Nanobody designs against a Pseudomonas RNA cyclase

The surface covered by this nanobody was a patch of β-strands and neighbouring loops on Pseudomonas RNA 3'-terminal-phosphate cyclase (ATP), where exposed leucines and threonines lay among charged side chains. All structures and binding outcomes here were computed, and none was measured.

Target sequence, possibly a single domain: MGQDLILIDGTEGGGQVLRTALSLSMITGQAFRMTGIRGKRSRPGLLRQHLTAVRAAAEICGAKVLGAELNSTAIGFRPGAVKAGEYSFAIGTAGSTILVRRFRPIA

Starting nanobody: QVQLQESGGGLVQPGGSLRLSCAASGSISSIYEVGWYRQPPGKQREWVATILSNGRTFYADSVKGRFAISRDNAKNTVYLQMNDLKPEDTAVYYCNAFEGFSLSWGQGTQVTVSS

This is the structural model for those sequences.
Amino acid sequence: MGQDLILIDGTEGGGQVLRTALSLSMITGQAFRMTGIRGKRSRPGLLRQHLTAVRAAAEICGAKVLGAELNSTAIGFRPGAVKAGEYSFAIGTAGSTILVRRFRPIA
Amino acid sequence: QVQLQESGGGLVQPGGSLRLSCAASGSISSIYEVGWYRQPPGKQREWVATILSNGRTFYADSVKGRFAISRDNAKNTVYLQMNDLKPEDTAVYYCNAFEGFSLSWGQGTQVTVSS
Repeated sequence: MGQDLILIDGTEGGGQVLRTALSLSMITGQAFRMTGIRGKRSRPGLLRQHLTAVRAAAEICGAKVLGAELNSTAIGFRPGAVKAGEYSFAIGTAGSTILVRRFRPIA
Repeated sequence: QVQLQESGGGLVQPGGSLRLSCAASGSISSIYEVGWYRQPPGKQREWVATILSNGRTFYADSVKGRFAISRDNAKNTVYLQMNDLKPEDTAVYYCNAFEGFSLSWGQGTQVTVSS
């Protein structure tokens, strides 16, 4: 199976569109590219808090990330292959049940 | 990986126009997204405009209505038409392109808007 790249228009949304895309990508293993990130805001693109979210997601699932820099309005995110082992998650207590099962495989 | 070359920058008076070009080293039909960014003197790089492979375009509010991004697949080139230029448009303009899961940047072209 080739890995299709999901294209997401981030123009209308705030940072929650990015957070949702990251979470779904981590759960499904599906790579995405987002453009126009926060394009309707007075300060478009990635703020530091958004960069932190991208980096945390990447660390959790070993993702390859493109274009994640301050003020960038486009990124690529490709989750890594799930490896045997125990993972530390930065998603917080309330979200750990569903995402933990997705990202804590026992080989 | 595609290689990108910007051109068309220069000195222009306020209210004037310029057309920037972003030439790709290969067929841009495989390039999914091309963006224009700019770095004003002493400031962080900021997004200007994006064109997707399906022709859809997006613009920063500061340039909407004045700038137009387009692509010419036969010439493997993306253009940024800049009209009604203002001193605050002064910056180095860069293009970038996503090709599959790969991101390439050009080296930039200087645009200076001054009387």

Numbering is sequential along each chain and follows no antibody scheme. Mutated residues are the binder's, and the residues they touch are the target's. Each design was made from the incumbent, the best design so far, and its mutations were discarded unless it took over.

1. Tyr32Val/Leu52Ile/Phe58Lys/Ser102Ala replaced rings that lay against target Arg33 (Tyr32) and Thr11 (Phe58), while Leu52 and Ser102 had only brushed Thr35 and Leu66. Carrying these, the nanobody was predicted to be a weaker binder than the incumbent. Val32 reached Leu7, Lys58 formed a salt bridge with Asp9, Ile52 had no lasting partner and Ala102 still grazed Leu66. The new charge pair perhaps failed to repay the lost aromatic packing.

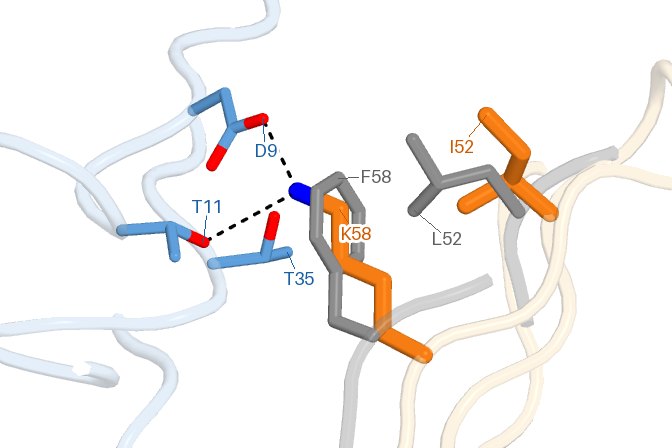
Phe58Lys and Leu52Ile, with old side chains gray, new ones orange, and target Asp9, Thr11 and Thr35 blue. Here and below, any dashes link polar atoms that lie close in one sampled model; the discussion ignores those that don't recur across predictions.

2. Glu33Arg/Leu52Tyr/Gly100Thr/Leu103Ile changed two residues beside target Thr35, a glycine whose backbone hydrogen-bonded to Arg33, and a leucine resting on Leu66. The computed result was a large loss of binding. No reliable pose emerged, though an arginine so near target Arg33 may have been repelled.

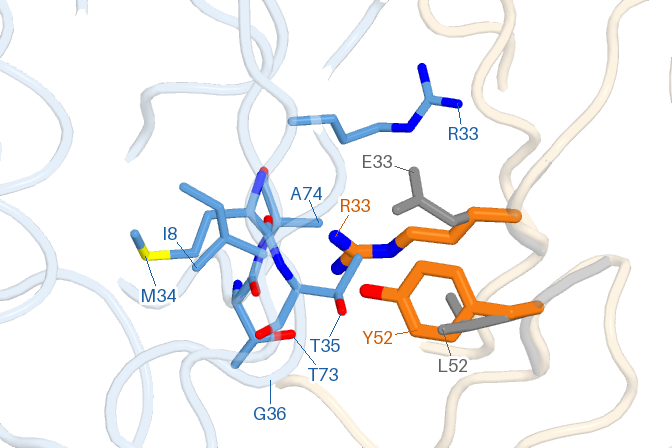
Glu33Arg and Leu52Tyr overlaid on the earlier pose, near target Arg33 and Thr35.

3. Tyr32Phe/Arg56Tyr/Phe98Gln/Phe101Leu altered a contact with target Arg33, a salt bridge to Asp9, and both CDR3 phenylalanines around Leu66. The variant probably bound far worse, by prediction. It could not be placed with confidence, perhaps because a charge pair and much ring surface went together.

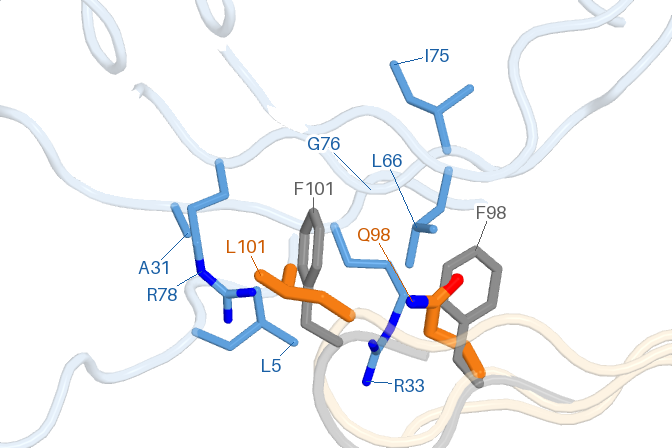
Phe101Leu and Phe98Gln overlaid on the earlier pose, near target Arg33, Leu66 and Gly76.

4. Tyr32Asp/Glu33Asp/Phe58Asn/Phe101Lys exchanged residues touching target Arg33, Thr35, Thr11 and the Gly76 to Arg78 strand, respectively. In the model, it seemed to bind less strongly than the incumbent. Its position was uncertain, but trading three rings for polar groups plausibly cost hydrophobic burial.

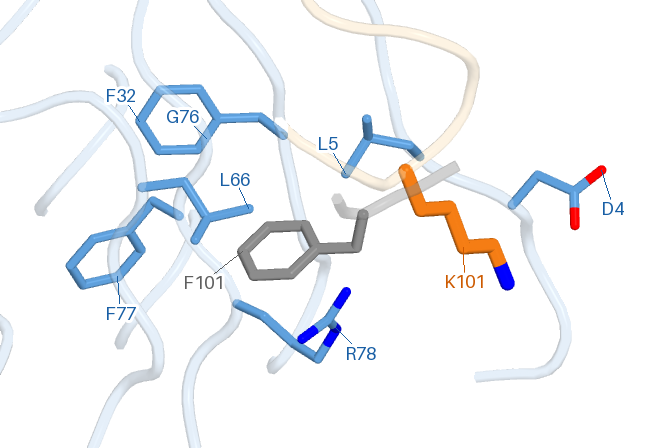
Phe101Lys with target Leu66, Gly76 and Arg78.

5. Tyr32Ile/Leu52Trp/Arg56Leu/Phe58Ile changed the CDR1 contact with target Arg33 and the CDR2 contacts with Thr35, Asp9 and Thr11. With these in place, the binder was predicted to outperform the incumbent, and all four were carried forward. The pose shifted: Ile32 met Leu5 and Leu7, Trp52 covered Leu7, Ile8 and Asp9, and Ile58 lay against Asp9 and Thr35, while Leu56 had no steady partner. Binder Glu33 gained a hydrogen bond to Thr35 and framework Trp47 reached Thr11 and Thr35, although binder Arg45 lost its salt bridge to Glu69 and Phe98 left Ala74 and Ile75. Covering the hydrophobic stretch around target Leu7 likely helped, but no single mutation could be credited.

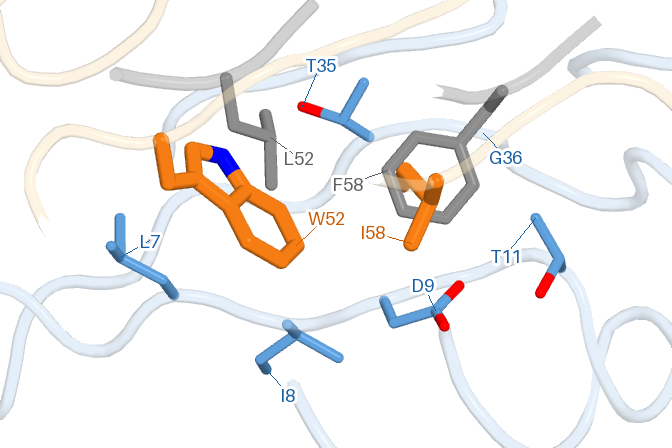
Leu52Trp and Phe58Ile with target Leu7, Ile8, Asp9 and Thr35.

6. Glu33Leu/Ile58Tyr/Phe101Trp/Leu103Thr removed the carboxylate now paired with target Arg33, enlarged the residues on Asp9 and Gly76, and changed a light contact with Leu66. This was expected to be a much weaker binder than the incumbent. No dependable pose remained, and either the missing salt bridge or crowding could have been responsible.

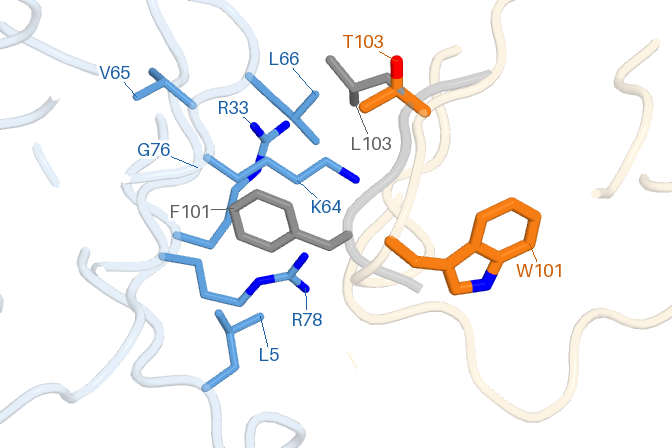
Phe101Trp and Leu103Thr overlaid on the earlier pose, near target Lys64, Leu66 and Arg78.

7. Ile32Phe/Phe98Tyr enlarged the residue on target Leu5 and Leu7 and added a hydroxyl to the ring among Leu5, Arg33 and Leu66. Predicted binding showed a large loss against the incumbent. The complex was poorly defined, so a tight fit around Leu5 was only a possible explanation.

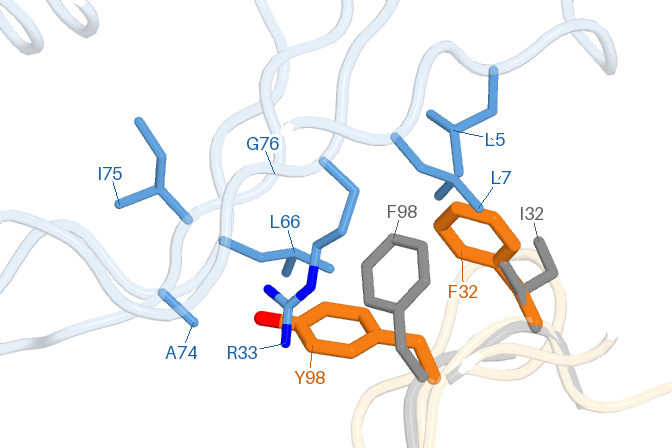
Ile32Phe and Phe98Tyr overlaid on the earlier pose, near target Leu5, Leu7 and Leu66.

8. Glu33Asn/Phe98Lys/Ser102Asp/Leu103Ile replaced the acid and the ring that met target Arg33, plus two residues grazing Leu66. The variant was computed to bind far worse. It found no convincing pose, conceivably because it offered Arg33 a positive neighbour while withdrawing its acidic partner.

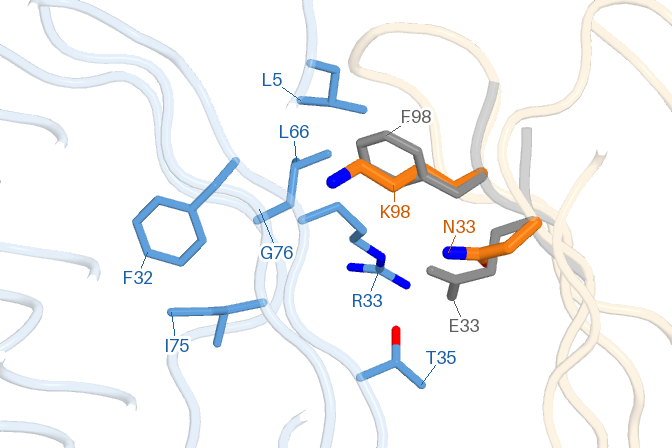
Phe98Lys and Glu33Asn overlaid on the earlier pose, near target Arg33, Thr35 and Leu66.

9. Thr50His/Phe101Glu changed a small residue against target Thr35 and the ring spanning Lys64, Leu66 and Gly76 to Arg78. It seemed, as modelled, to bind much less strongly. Its placement was unresolved. Despite the flanking positive charges, glutamate was probably a poor cover for Leu66 and Gly76.

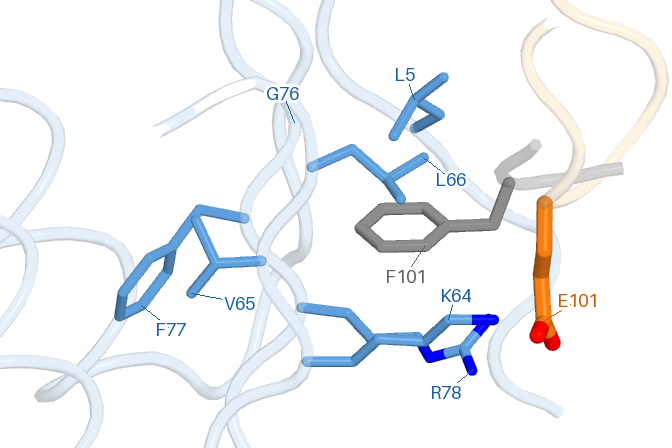
Phe101Glu overlaid on the earlier pose, near target Lys64, Leu66 and Arg78.

10. Ile32Lys/Phe101Pro replaced the hydrophobic contacts on target Leu5 and Leu7 and around Gly76. With this pair, the binder fell far short of the incumbent in the prediction. No clear pose survived. Lysine presumably suited the leucines badly, and proline may have bent CDR3 as well as removing its aromatic contact there.

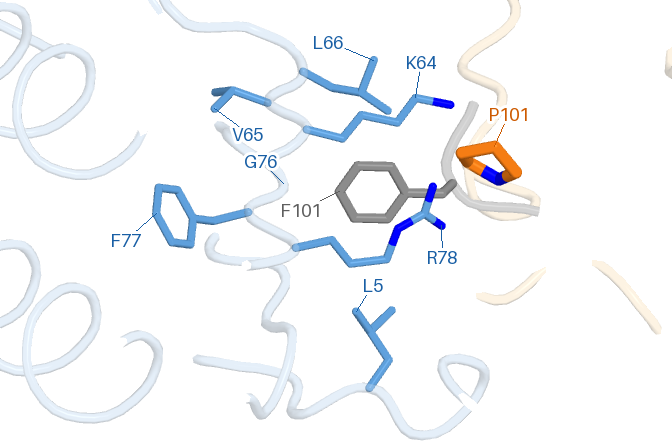
Phe101Pro overlaid on the earlier pose, near target Leu66, Gly76 and Phe77.

11. Glu33Gln/Trp52Leu neutralised the partner of target Arg33 and shrank the side chain covering Leu7 to Asp9. Carrying both, the nanobody was predicted to be a far weaker binder. Its contacts could not be read reliably. Glutamine can hydrogen-bond but cannot form a salt bridge, so lost charge, lost ring area or both may have mattered.

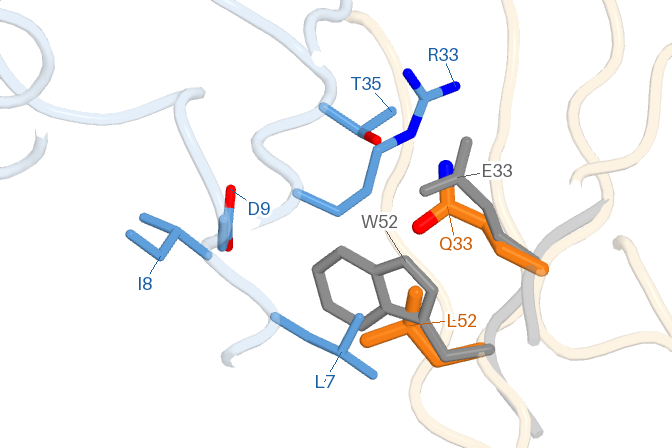
Glu33Gln and Trp52Leu overlaid on the earlier pose, near target Leu7, Asp9 and Arg33.

12. Ile58Val/Phe98Arg/Phe101Leu/Leu103Tyr trimmed the contact with target Asp9 and Thr35 and rebuilt the CDR3 face around Leu66. The result was a steep drop in computed binding. There was no trustworthy pose, and the loss of both phenylalanines was a plausible cause.

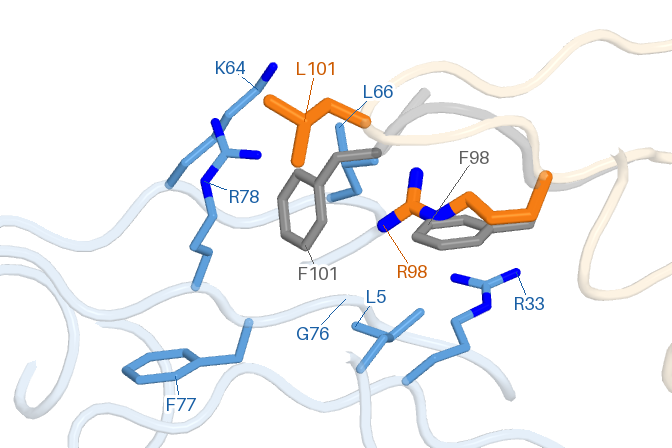
Phe101Leu and Phe98Arg overlaid on the earlier pose, near target Leu5, Arg33 and Leu66.

13. Trp52Glu/Phe101Gln put polar side chains where rings had covered target Leu7 to Asp9 and the Gly76 patch. The variant was expected to bind much worse. It did not dock convincingly. Besides burying less nonpolar surface, Glu52 might have repelled Asp9.

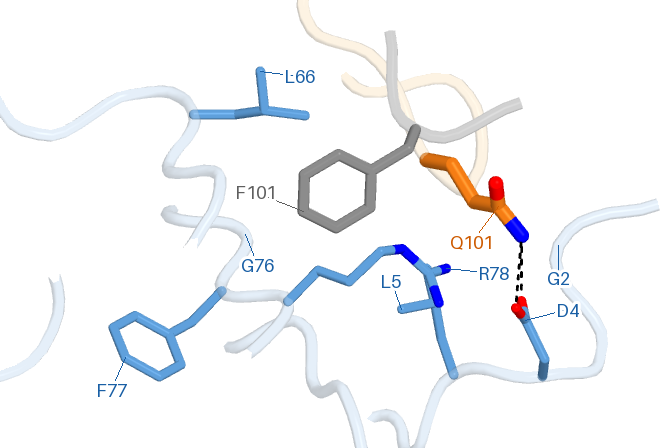
Phe101Gln with target Leu5, Leu66 and Gly76.

14. Ile32Tyr/Ile58Met exchanged the isoleucines on target Leu5 and Leu7 and on Asp9 and Thr35. Modelling suggested that it bound far less strongly than the incumbent. The pose was indeterminate, hinting that compact, branched side chains fitted the incumbent's arrangement better.

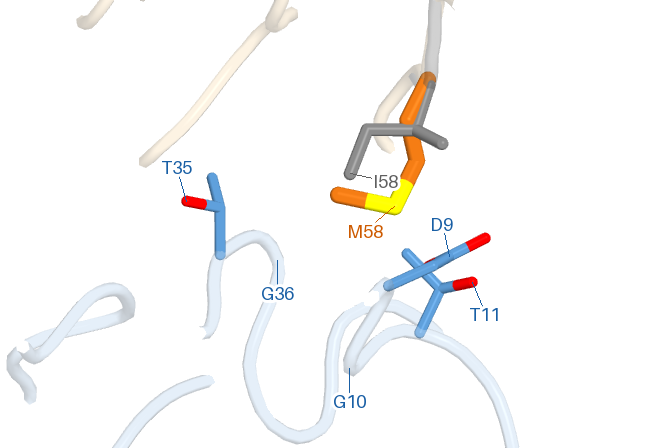
Ile58Met overlaid on the earlier pose, near target Asp9, Thr11 and Thr35.

15. Glu33Asp/Trp52Phe shortened the acid bonded to target Arg33 and Thr35 and reduced the ring over Leu7 to Asp9. With these in place, the binder was predicted to underperform by a wide margin. No firm pose was found. Since charge and aromatic character were both kept, reach or size probably mattered at one position or both.

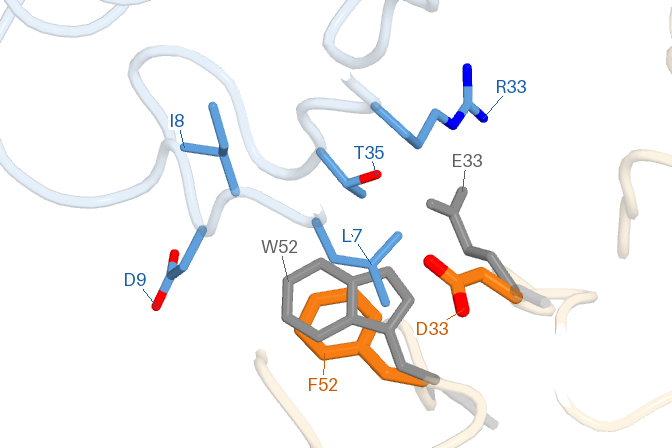
Trp52Phe and Glu33Asp overlaid on the earlier pose, near target Leu7, Arg33 and Thr35.

16. Leu56Arg/Leu103Val changed a leucine with no steady target contact and another that only brushed Arg33 and Leu66. Carrying these, the nanobody was predicted to be a stronger binder, and it became the incumbent. Arg56 restored the starting salt bridge to Asp9, while Val103 stayed as marginal as the leucine had been. The charge pair was the likelier cause, although the two mutations were not separated.

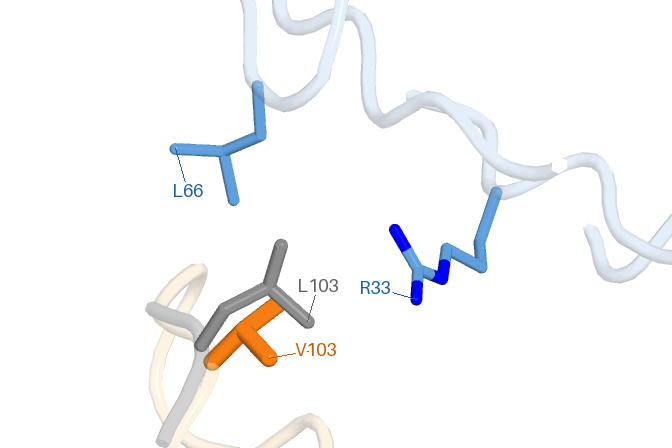
Leu103Val with target Arg33 and Leu66.

17. Glu33His/Phe101Trp replaced the partner of target Arg33 and Thr35 and enlarged the ring between Lys64 and Arg78. The computed outcome was a large loss of binding. Its placement was doubtful. Histidine could not supply the negative charge, and the indole may have been too bulky.

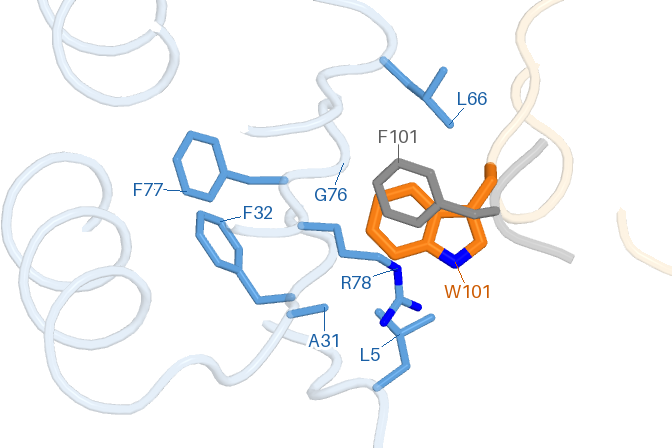
Phe101Trp with target Leu66, Gly76 and Arg78.

18. Ile32Tyr/Trp52Leu/Ile58Met/Val103Leu changed the residues covering target Leu5, Leu7 to Asp9, and Thr35, along with one grazing Leu66. It seemed from the prediction to bind less strongly than the incumbent. The pose shifted and several starting contacts returned: Tyr32 on Arg33, Leu103 on Leu66 and binder Trp47 on Pro44. Met58 met Gly36, Leu52 only skimmed Thr35, and binder Glu33 lost its hydrogen bond to Thr35. Uncovering the Leu7 stretch was a likely cost.

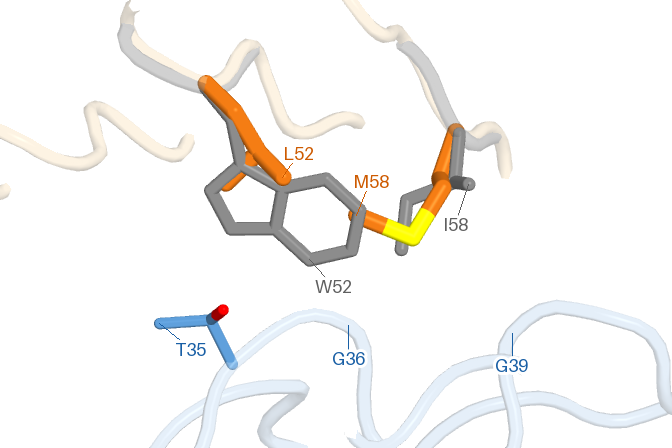
Ile58Met and Trp52Leu near target Thr35 and Gly36, with the old binder overlaid on the new pose.

19. Phe101Ile/Val103Pro replaced the ring across target Lys64, Leu66 and Gly76 to Arg78, and the valine beside Arg33 and Leu66. The variant was predicted to bind far worse. Ile101 touched Leu5, Lys64, Leu66 and Gly76 but missed Phe77 and Arg78, Pro103 grazed Leu66, and binder Phe98 came away from Leu5 and Leu66. A shorter side chain, a constrained backbone or both had apparently loosened CDR3.

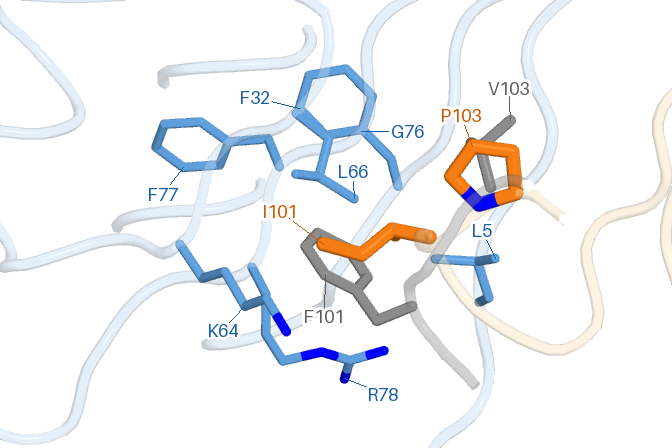
Phe101Ile and Val103Pro with target Lys64, Leu66, Phe77 and Arg78.

The best design overall was design 16, which differed from the start by Tyr32Ile/Leu52Trp/Phe58Ile/Leu103Val. It was predicted to bind far better than the starting nanobody, with moderate confidence in the modelled interface.

Final sequence: QVQLQESGGGLVQPGGSLRLSCAASGSISSIIEVGWYRQPPGKQREWVATIWSNGRTIYADSVKGRFAISRDNAKNTVYLQMNDLKPEDTAVYYCNAFEGFSVSWGQGTQVTVSS

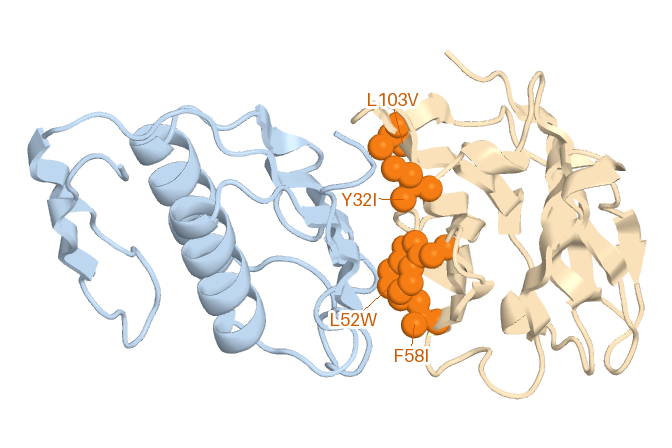
The final complex, with the target pale blue, the binder pale orange and side chains that differ from the start as orange spheres.

The predictions favoured hydrophobic cover for the target's strands, supported by well-placed charges. On the binder, this meant a branched aliphatic Ile32 against target Leu5 and Leu7, a broad Trp52 over Leu7 to Asp9, and Ile58, Thr50 and framework Trp47 around Thr35. In CDR3, it meant Phe98 among target Leu5, Arg33 and Leu66, and Phe101 over Gly76, whose lack of a side chain presumably left room for a flat ring. The preferred charges were binder Glu33, long enough to reach both Arg33 and Thr35, and Arg56 opposite Asp9. Binder positions 102 and 103 made little contact.

The changes to avoid were polar or charged replacements for the hydrophobic contacts, a smaller residue at 52, and even conservative substitutes for binder Glu33, Phe98 or Phe101. Every design altering one of those three had weaker predicted binding, though always alongside other mutations, so each individual preference remained an inference.